The target is the tail terminator protein from Actinomycetes.

Target sequence: MAAHGLQERRNTLAKLKTINGGRAWQGSVDDEAIIPRHTEDGSVMAYAVITFGAPVKTKRDRNLTNSELGQPHVLGATIACVAGDPDDAQDLMADVIELLVDWKPSESADAYEAKGGFGSRRPATENVPTRYIEGLYLETTVNQGVDWDHSVQN

Starting minibinder sequence: DDEDEEEFNRLMAELRELLKAQGAPDFSLSFDMSPESRVRFARNLLEIFKAIFRFDERAAAAARRQ

Folding the sequences together gives this model.
Amino acid sequence: MAAHGLQERRNTLAKLKTINGGRAWQGSVDDEAIIPRHTEDGSVMAYAVITFGAPVKTKRDRNLTNSELGQPHVLGATIACVAGDPDDAQDLMADVIELLVDWKPSESADAYEAKGGFGSRRPATENVPTRYIEGLYLETTVNQGVDWDHSVQN
Amino acid sequence: DDEDEEEFNRLMAELRELLKAQGAPDFSLSFDMSPESRVRFARNLLEIFKAIFRFDERAAAAARRQ
């Protein structure tokens, strides 16, 4: 379970860190993340949080005939683009779309497909001002160890 | 399929309760995907919102230590 998709997850986070000043964190892992703020007014600077779902084996003939290493898995990735201004959150999301949609996270993975989106607003708390959230849900199929000749013979 | 639809609805109810408890009930969603993908999406939504709210928890804990 954990070994499947590890390279893809690492590659995806690294790719995401190439934009927006590197303000991107994996939410379940990065304990040191600090909400970035503009110095002039303390408002939240745009940043990204990414989480990955557990890889899920695909079904069908490949599951019946292949070893566990030869079974493709679906990897989901959710990106939240957070900022103190709704336009900034939307701008970061547009950059993330350009960066990740139709991009292959590894040679053995399909290009990411955008499957959904979400929007939310987090009101100010004692320690953090109001934030706007624009989210994107992506999926890829990771085909590590899959015998493509057998997979396409119908 | 009925099982996926029931699980999706359960996860979305859990998400709404999480958002309500955190004072962030405004929420919009769009998707074009199979029921199986919807379940994966809903699970990922729960995780991303938990992650966002943990940033607030970390900030509050740090402030109290100072």

All structures and binding outcomes described here are computational predictions, and none is an experimental measurement.

The F27L/N44T variant is predicted to bind the target better than the starting sequence. In binder helix 2, Asn44 hydrogen-bonds to the backbone of target Gly53 and rests against Tyr137, whereas Thr44 hydrogen-bonds to target Thr51 and Thr78 and packs against Phe52. Binder loop residue Phe27 only grazes target Phe118 and Gly119, but Leu27 settles against Phe118, as does binder Leu29. Either mutation could account for the gain, and both are carried forward as the parent sequence.

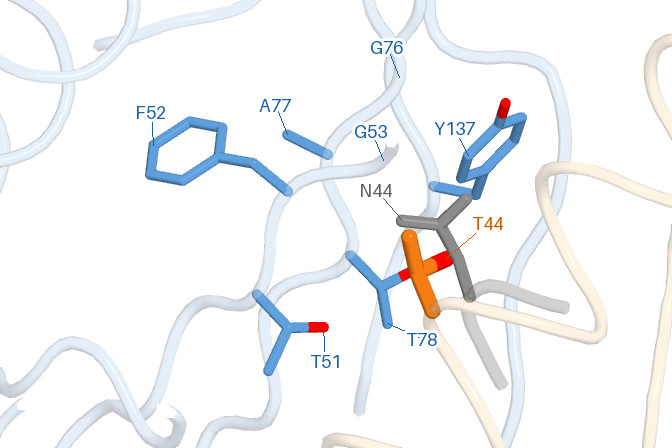
N44T among target residues including Thr51, Phe52, Gly53, Thr78 and Tyr137, with the old side chain gray, the new one orange and the target blue. These views use one predicted model apiece and draw its polar contacts as dashes; a bond that most other predictions lack is treated as absent in the text.

Predicted binding after R40K is on par with that of the parent sequence. Arg40, in binder helix 2, lies against target Val74 and forms a salt bridge with Glu139. Lysine gives up that bridge but contacts both Val56 and Val74, and binder Asp4 pairs with target Lys59. These changes may offset one another, and Arg40 is retained.

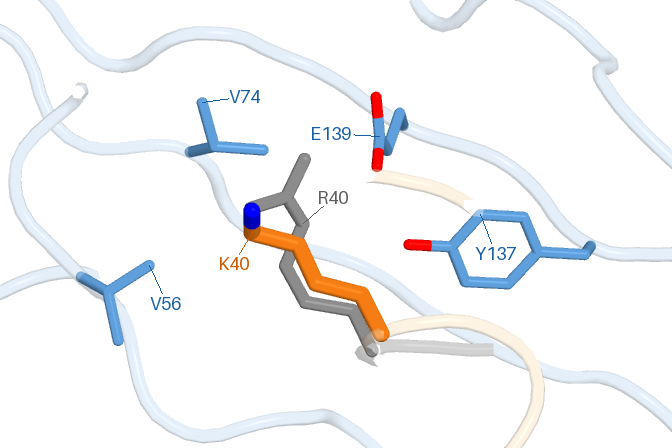
R40K with target Val56, Val74, Tyr137 and Glu139.

The next design carries S30D/E57D, which tends to leave predicted binding unchanged. Position 30 of the binder strand pairs with target Gly117 through the backbone, an interaction available to serine and aspartate alike. Position 57 in helix 2 has no persistent target contact with either acid. Neither mutation is kept.

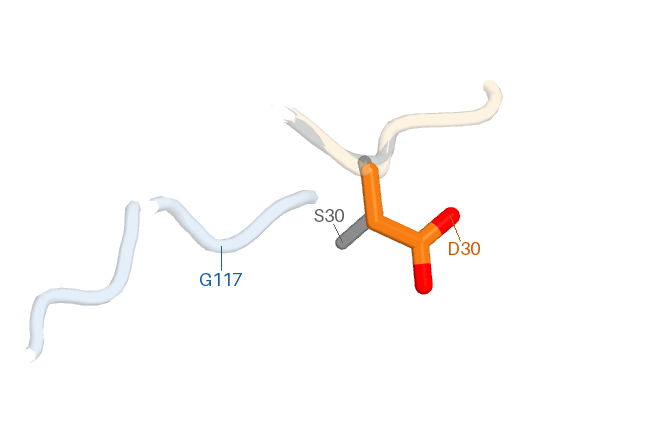
S30D beside target Gly117.

The A63L variant is expected to bind the target about as well as the parent sequence. Ala63, near the end of binder helix 2, sits against target loop residue Asn127, while leucine only brushes it. The larger side chain apparently finds no hydrophobic surface to cover, and alanine stays.

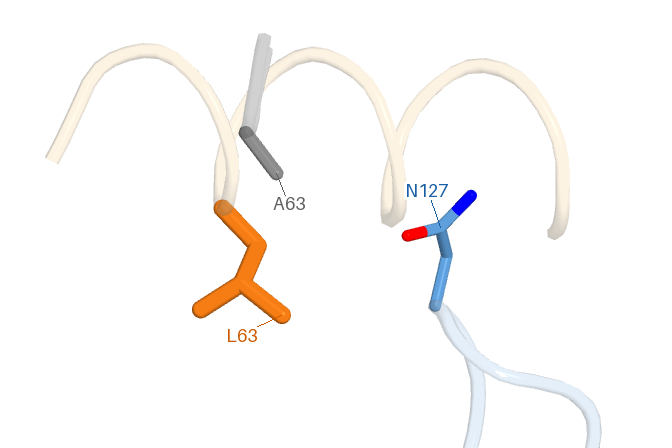
A63L beside target Asn127.

Computed binding after E47D/A60Q matches that of the parent sequence. Both positions lie in binder helix 2. The shorter Asp47 preserves the contact of Glu47 with target Thr51, and Gln60 hydrogen-bonds to target Thr125, where Ala60 only skims Asn127. A bond to this loop may do little more than replace one to water. The parent sequence is unchanged.

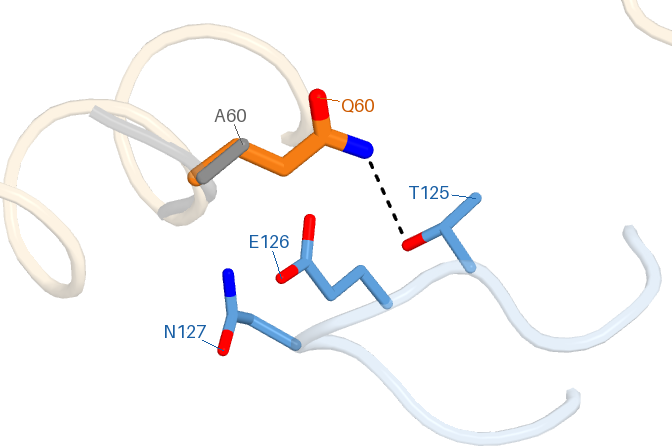
A60Q near target Thr125, Glu126 and Asn127.

Consider R40Y, which has little effect on predicted binding. Like lysine, tyrosine at this helix 2 position lies against target Val56 and Val74 and lacks the salt bridge to Glu139. Together, these variants suggest that nonpolar contact with the valines can stand in for the charge pair. Arg40 again remains.

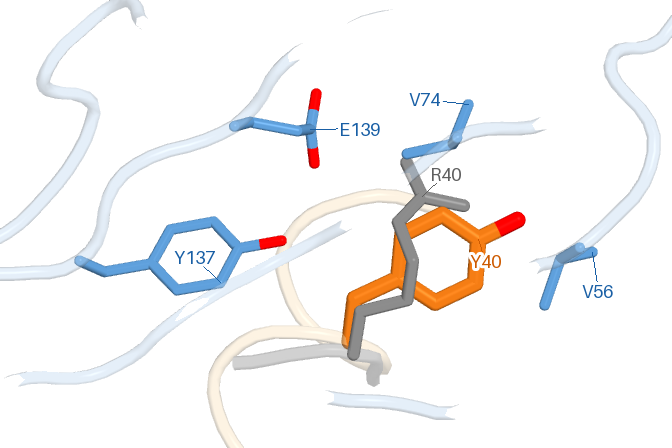
R40Y with target Val56, Val74, Tyr137 and Glu139.

The L29I/R64V variant is modelled to bind about the same as the parent sequence. In the binder strand, Leu29 packs against target Phe118, whereas the β-branched Ile29 makes only glancing contact with Gly117 and Phe118. Position 64 in helix 2 has no lasting contact either way, and binder Arg58 gains a hydrogen bond to the backbone of target Ala33. The looser packing appears tolerable, but neither mutation is adopted.

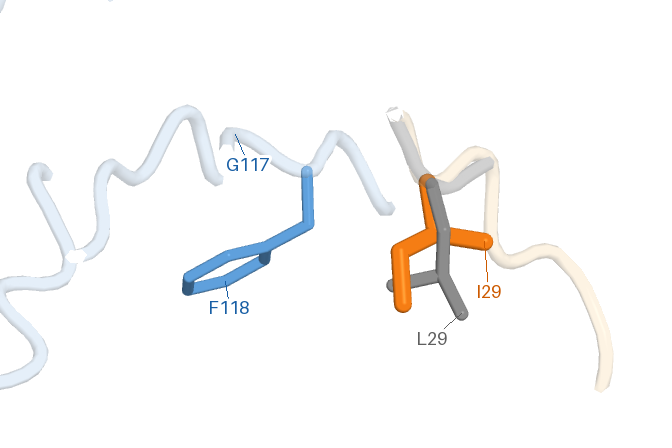
L29I with target Gly117 and Phe118.

Predicted binding after L27V/D56E is level with that of the parent sequence. In the binder loop, valine still reaches target Phe118. In helix 2, Glu56 retains the salt bridges of Asp56 to target Arg122 and Arg131 and also lies along Arg131. This conserved chemistry may explain the outcome, although binder Gln22 and Asp26 lose hydrogen bonds to target Arg122 and Ser120, respectively, and binder Ile48 leaves target Ile50. The pair is not carried forward.

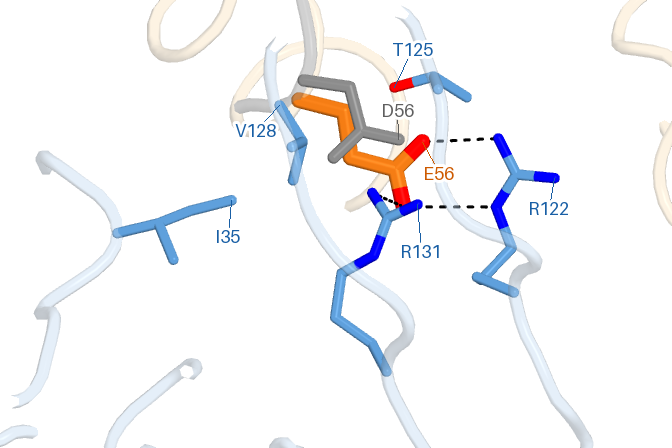
D56E with target Ile35, Arg122, Thr125, Val128 and Arg131.

Another design combines L45V/D56M, both in helix 2, and leaves computed binding essentially unchanged. Val45 keeps the contact of Leu45 with target Phe118. Met56 exchanges the salt bridges for packing against target Ile35, Val128 and Arg131. Target Arg122 loses a hydrogen bond to binder Gln22 but gains backbone bonds with Leu19 and Ala24, while binder Phe41 and Phe55 lose contact with target Phe118 and Tyr47, respectively. A negative charge at position 56 is thus not indispensable in this combination. The parent sequence stands.

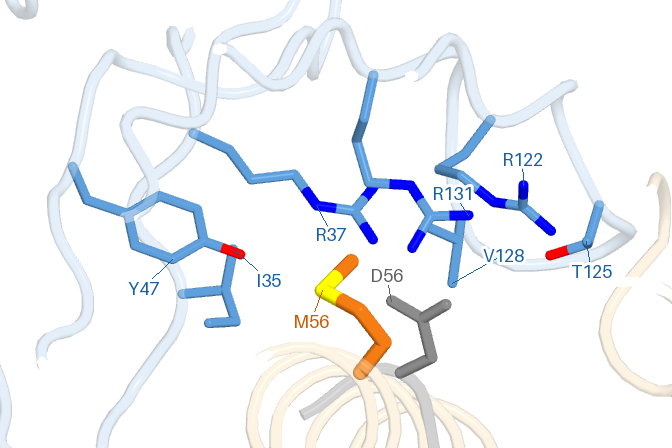
D56M among target residues including Ile35, Arg122, Val128 and Arg131.

The S37Y variant is predicted to bind the target worse than the parent sequence. Ser37, early in binder helix 2, hydrogen-bonds to target Glu139. Tyrosine instead presses against Lys115 and Glu139, and although binder Arg40 gains contact with target Val56, the backbone bond between binder Asp32 and target Lys115 disappears. The ring probably crowds the end of the paired strands, so serine is retained.

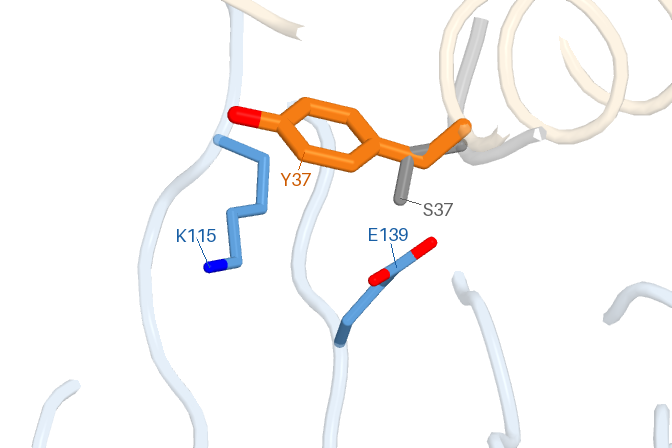
S37Y with target Lys115 and Glu139.

Predicted binding after Q22N/L45Y is far worse than that of the parent sequence. In binder helix 1, Asn22 keeps the backbone hydrogen bond to target Arg122 but lacks the side-chain bond of Gln22. Tyr45 still contacts target Phe118, but binder Leu27 no longer does, and new contacts of binder Thr44 with target Thr51 and binder Phe49 with target Ile133 do not compensate. Because earlier designs tolerate loss of the Gln22 bond, crowding by tyrosine is the likelier cause, though it is not isolated. Both mutations are discarded.

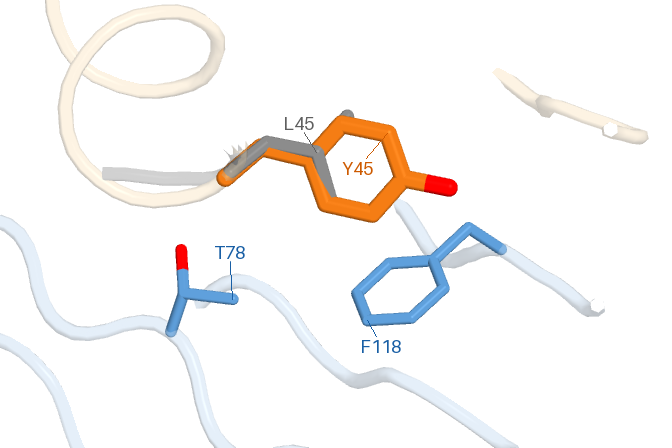
L45Y with target Thr78 and Phe118.

Consider F55L/R58Y, a pair in helix 2 that leaves predicted binding much as it was. Leu55 keeps the contacts of Phe55 with target Ala33, Ile35 and Tyr47 but falls short of Val49. Tyr58 still packs against target Asp31 and bonds to its backbone, without the salt bridge to Asp31 or the backbone bond to target Asp30 that Arg58 makes. The surviving contacts seem sufficient, but the parent sequence is kept.

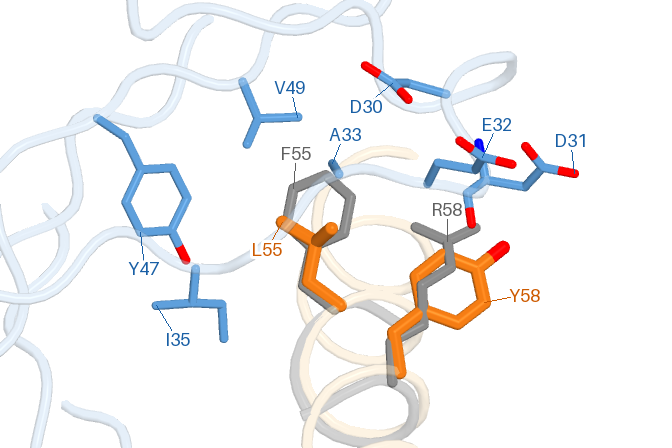
F55L/R58Y among target residues including Asp30, Asp31, Ala33, Ile35, Tyr47 and Val49.

The A24T variant is predicted to bind the target better than the parent sequence. Ala24, in the loop after binder helix 1, rests against target Arg122. Threonine preserves that packing and adds a hydrogen bond to the same arginine, which plausibly explains the gain, since its small side chain offers both a methyl and a hydroxyl group. A24T joins F27L/N44T in the new parent sequence.

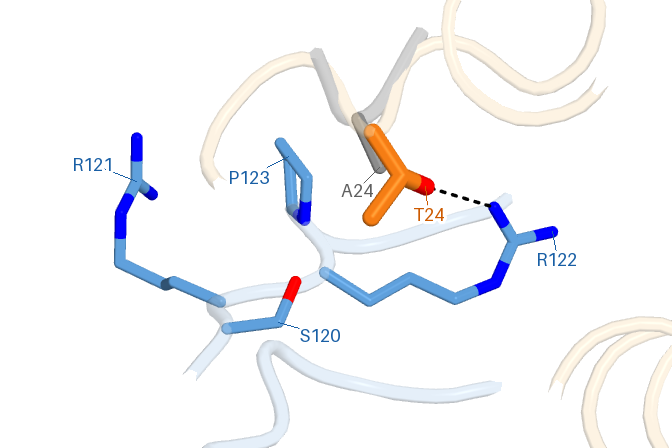
A24T with target Ser120, Arg121, Arg122 and Pro123.

Computed binding after D56Y is far worse than that of the parent sequence. Tyrosine replaces the salt bridges to target Arg122 and Arg131 with packing against Ile35, Val128 and Arg131, and binder Glu36 loses its salt bridge to target Lys59. Methionine makes similar contacts without a penalty in the L45V/D56M design, so lost charge alone is an incomplete explanation. The rigid ring may fit less readily than a flexible chain. Asp56 stays.

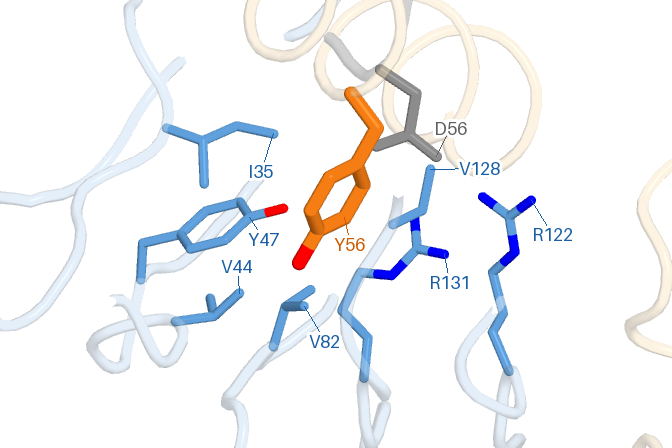
D56Y among target residues including Ile35, Arg122, Val128 and Arg131.

The A60K mutation tends to leave predicted binding alone. Alanine and lysine at this helix 2 position both make only marginal contact with target Asn127. As with glutamine, a longer side chain appears to gain little here, and the mutation is not kept.

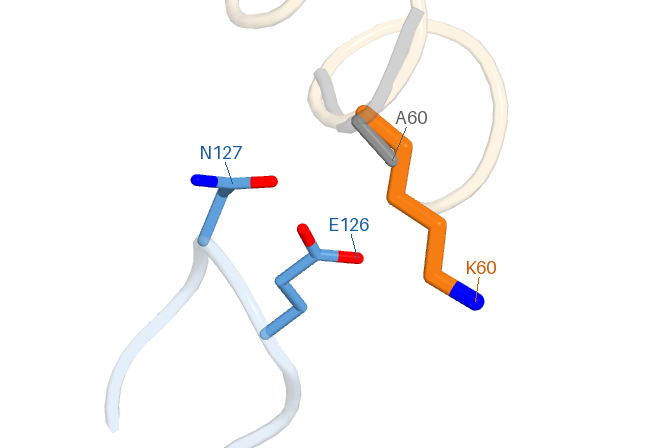
A60K near target Glu126 and Asn127.

The E36D/D56N variant is expected to bind the target worse than the parent sequence. Both mutations fall in helix 2. Glu36 packs against target Lys59 and forms a salt bridge with it, whereas the shorter Asp36 scarcely reaches it. Asn56 has no stable target contact, offering neither the charge of an acid nor the packing of methionine. Binder Thr24 also loses its hydrogen bond and packing with target Arg122. Either mutation may be responsible, and neither is adopted.

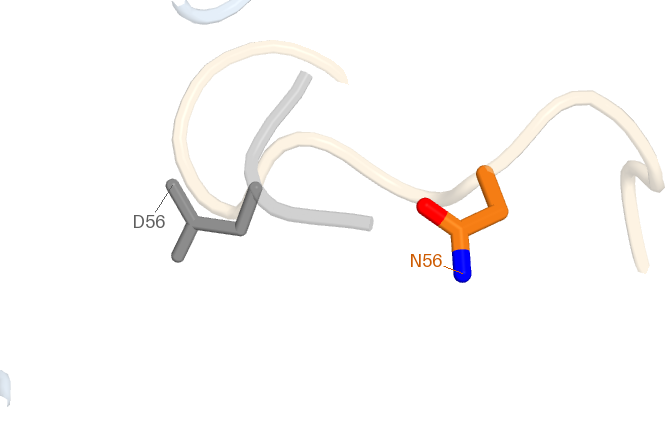
D56N with the old binder laid onto the new pose, where no target residue is close enough to be drawn.

The best design overall carries A24T/F27L/N44T. It is predicted to bind far better than the starting sequence, and its interface is modelled with confidence.

Final sequence: DDEDEEEFNRLMAELRELLKAQGTPDLSLSFDMSPESRVRFARTLLEIFKAIFRFDERAAAAARRQ

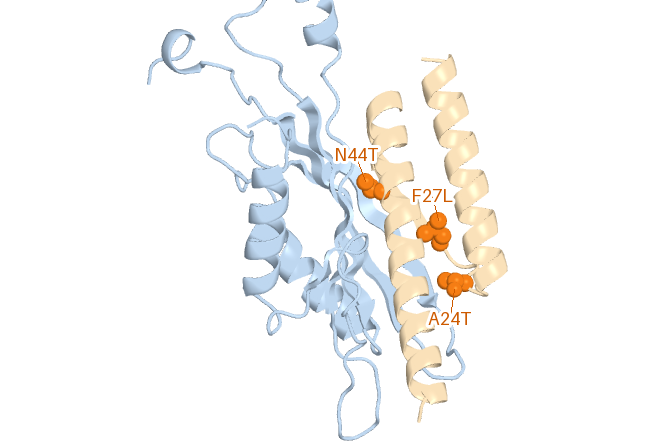
The final complex, with the target pale blue, the binder pale orange and the side chains that differ from the start as orange spheres.

The predictions favor a binder that pairs Ser28 and Ser30 with the backbone of target Gly119 and Gly117 and surrounds target Phe118 with hydrophobic side chains: Leu27, Leu29, Phe41, Leu45 and Phe49. Aliphatic residues suit positions 27, 29 and 45. Along helix 2, Ile48 and Phe55 cover the target surface around Val49, although Ile48 is never varied and leucine is tolerated at 55. Small hydrogen-bonding residues suit position 24 beside target Arg122, position 37 beside Glu139 and position 44 beside Thr51 and Thr78, with the benefit of Thr44 seen only alongside Leu27. Position 56 is well served by an acid facing target Arg122 and Arg131, with methionine tolerated in combination with L45V. Binder positions 40, 57, 60, 63 and 64 accept the substitutions tried without gain. The predictions disfavor tyrosine at 37 or 56, as well as the combinations Q22N/L45Y and E36D/D56N.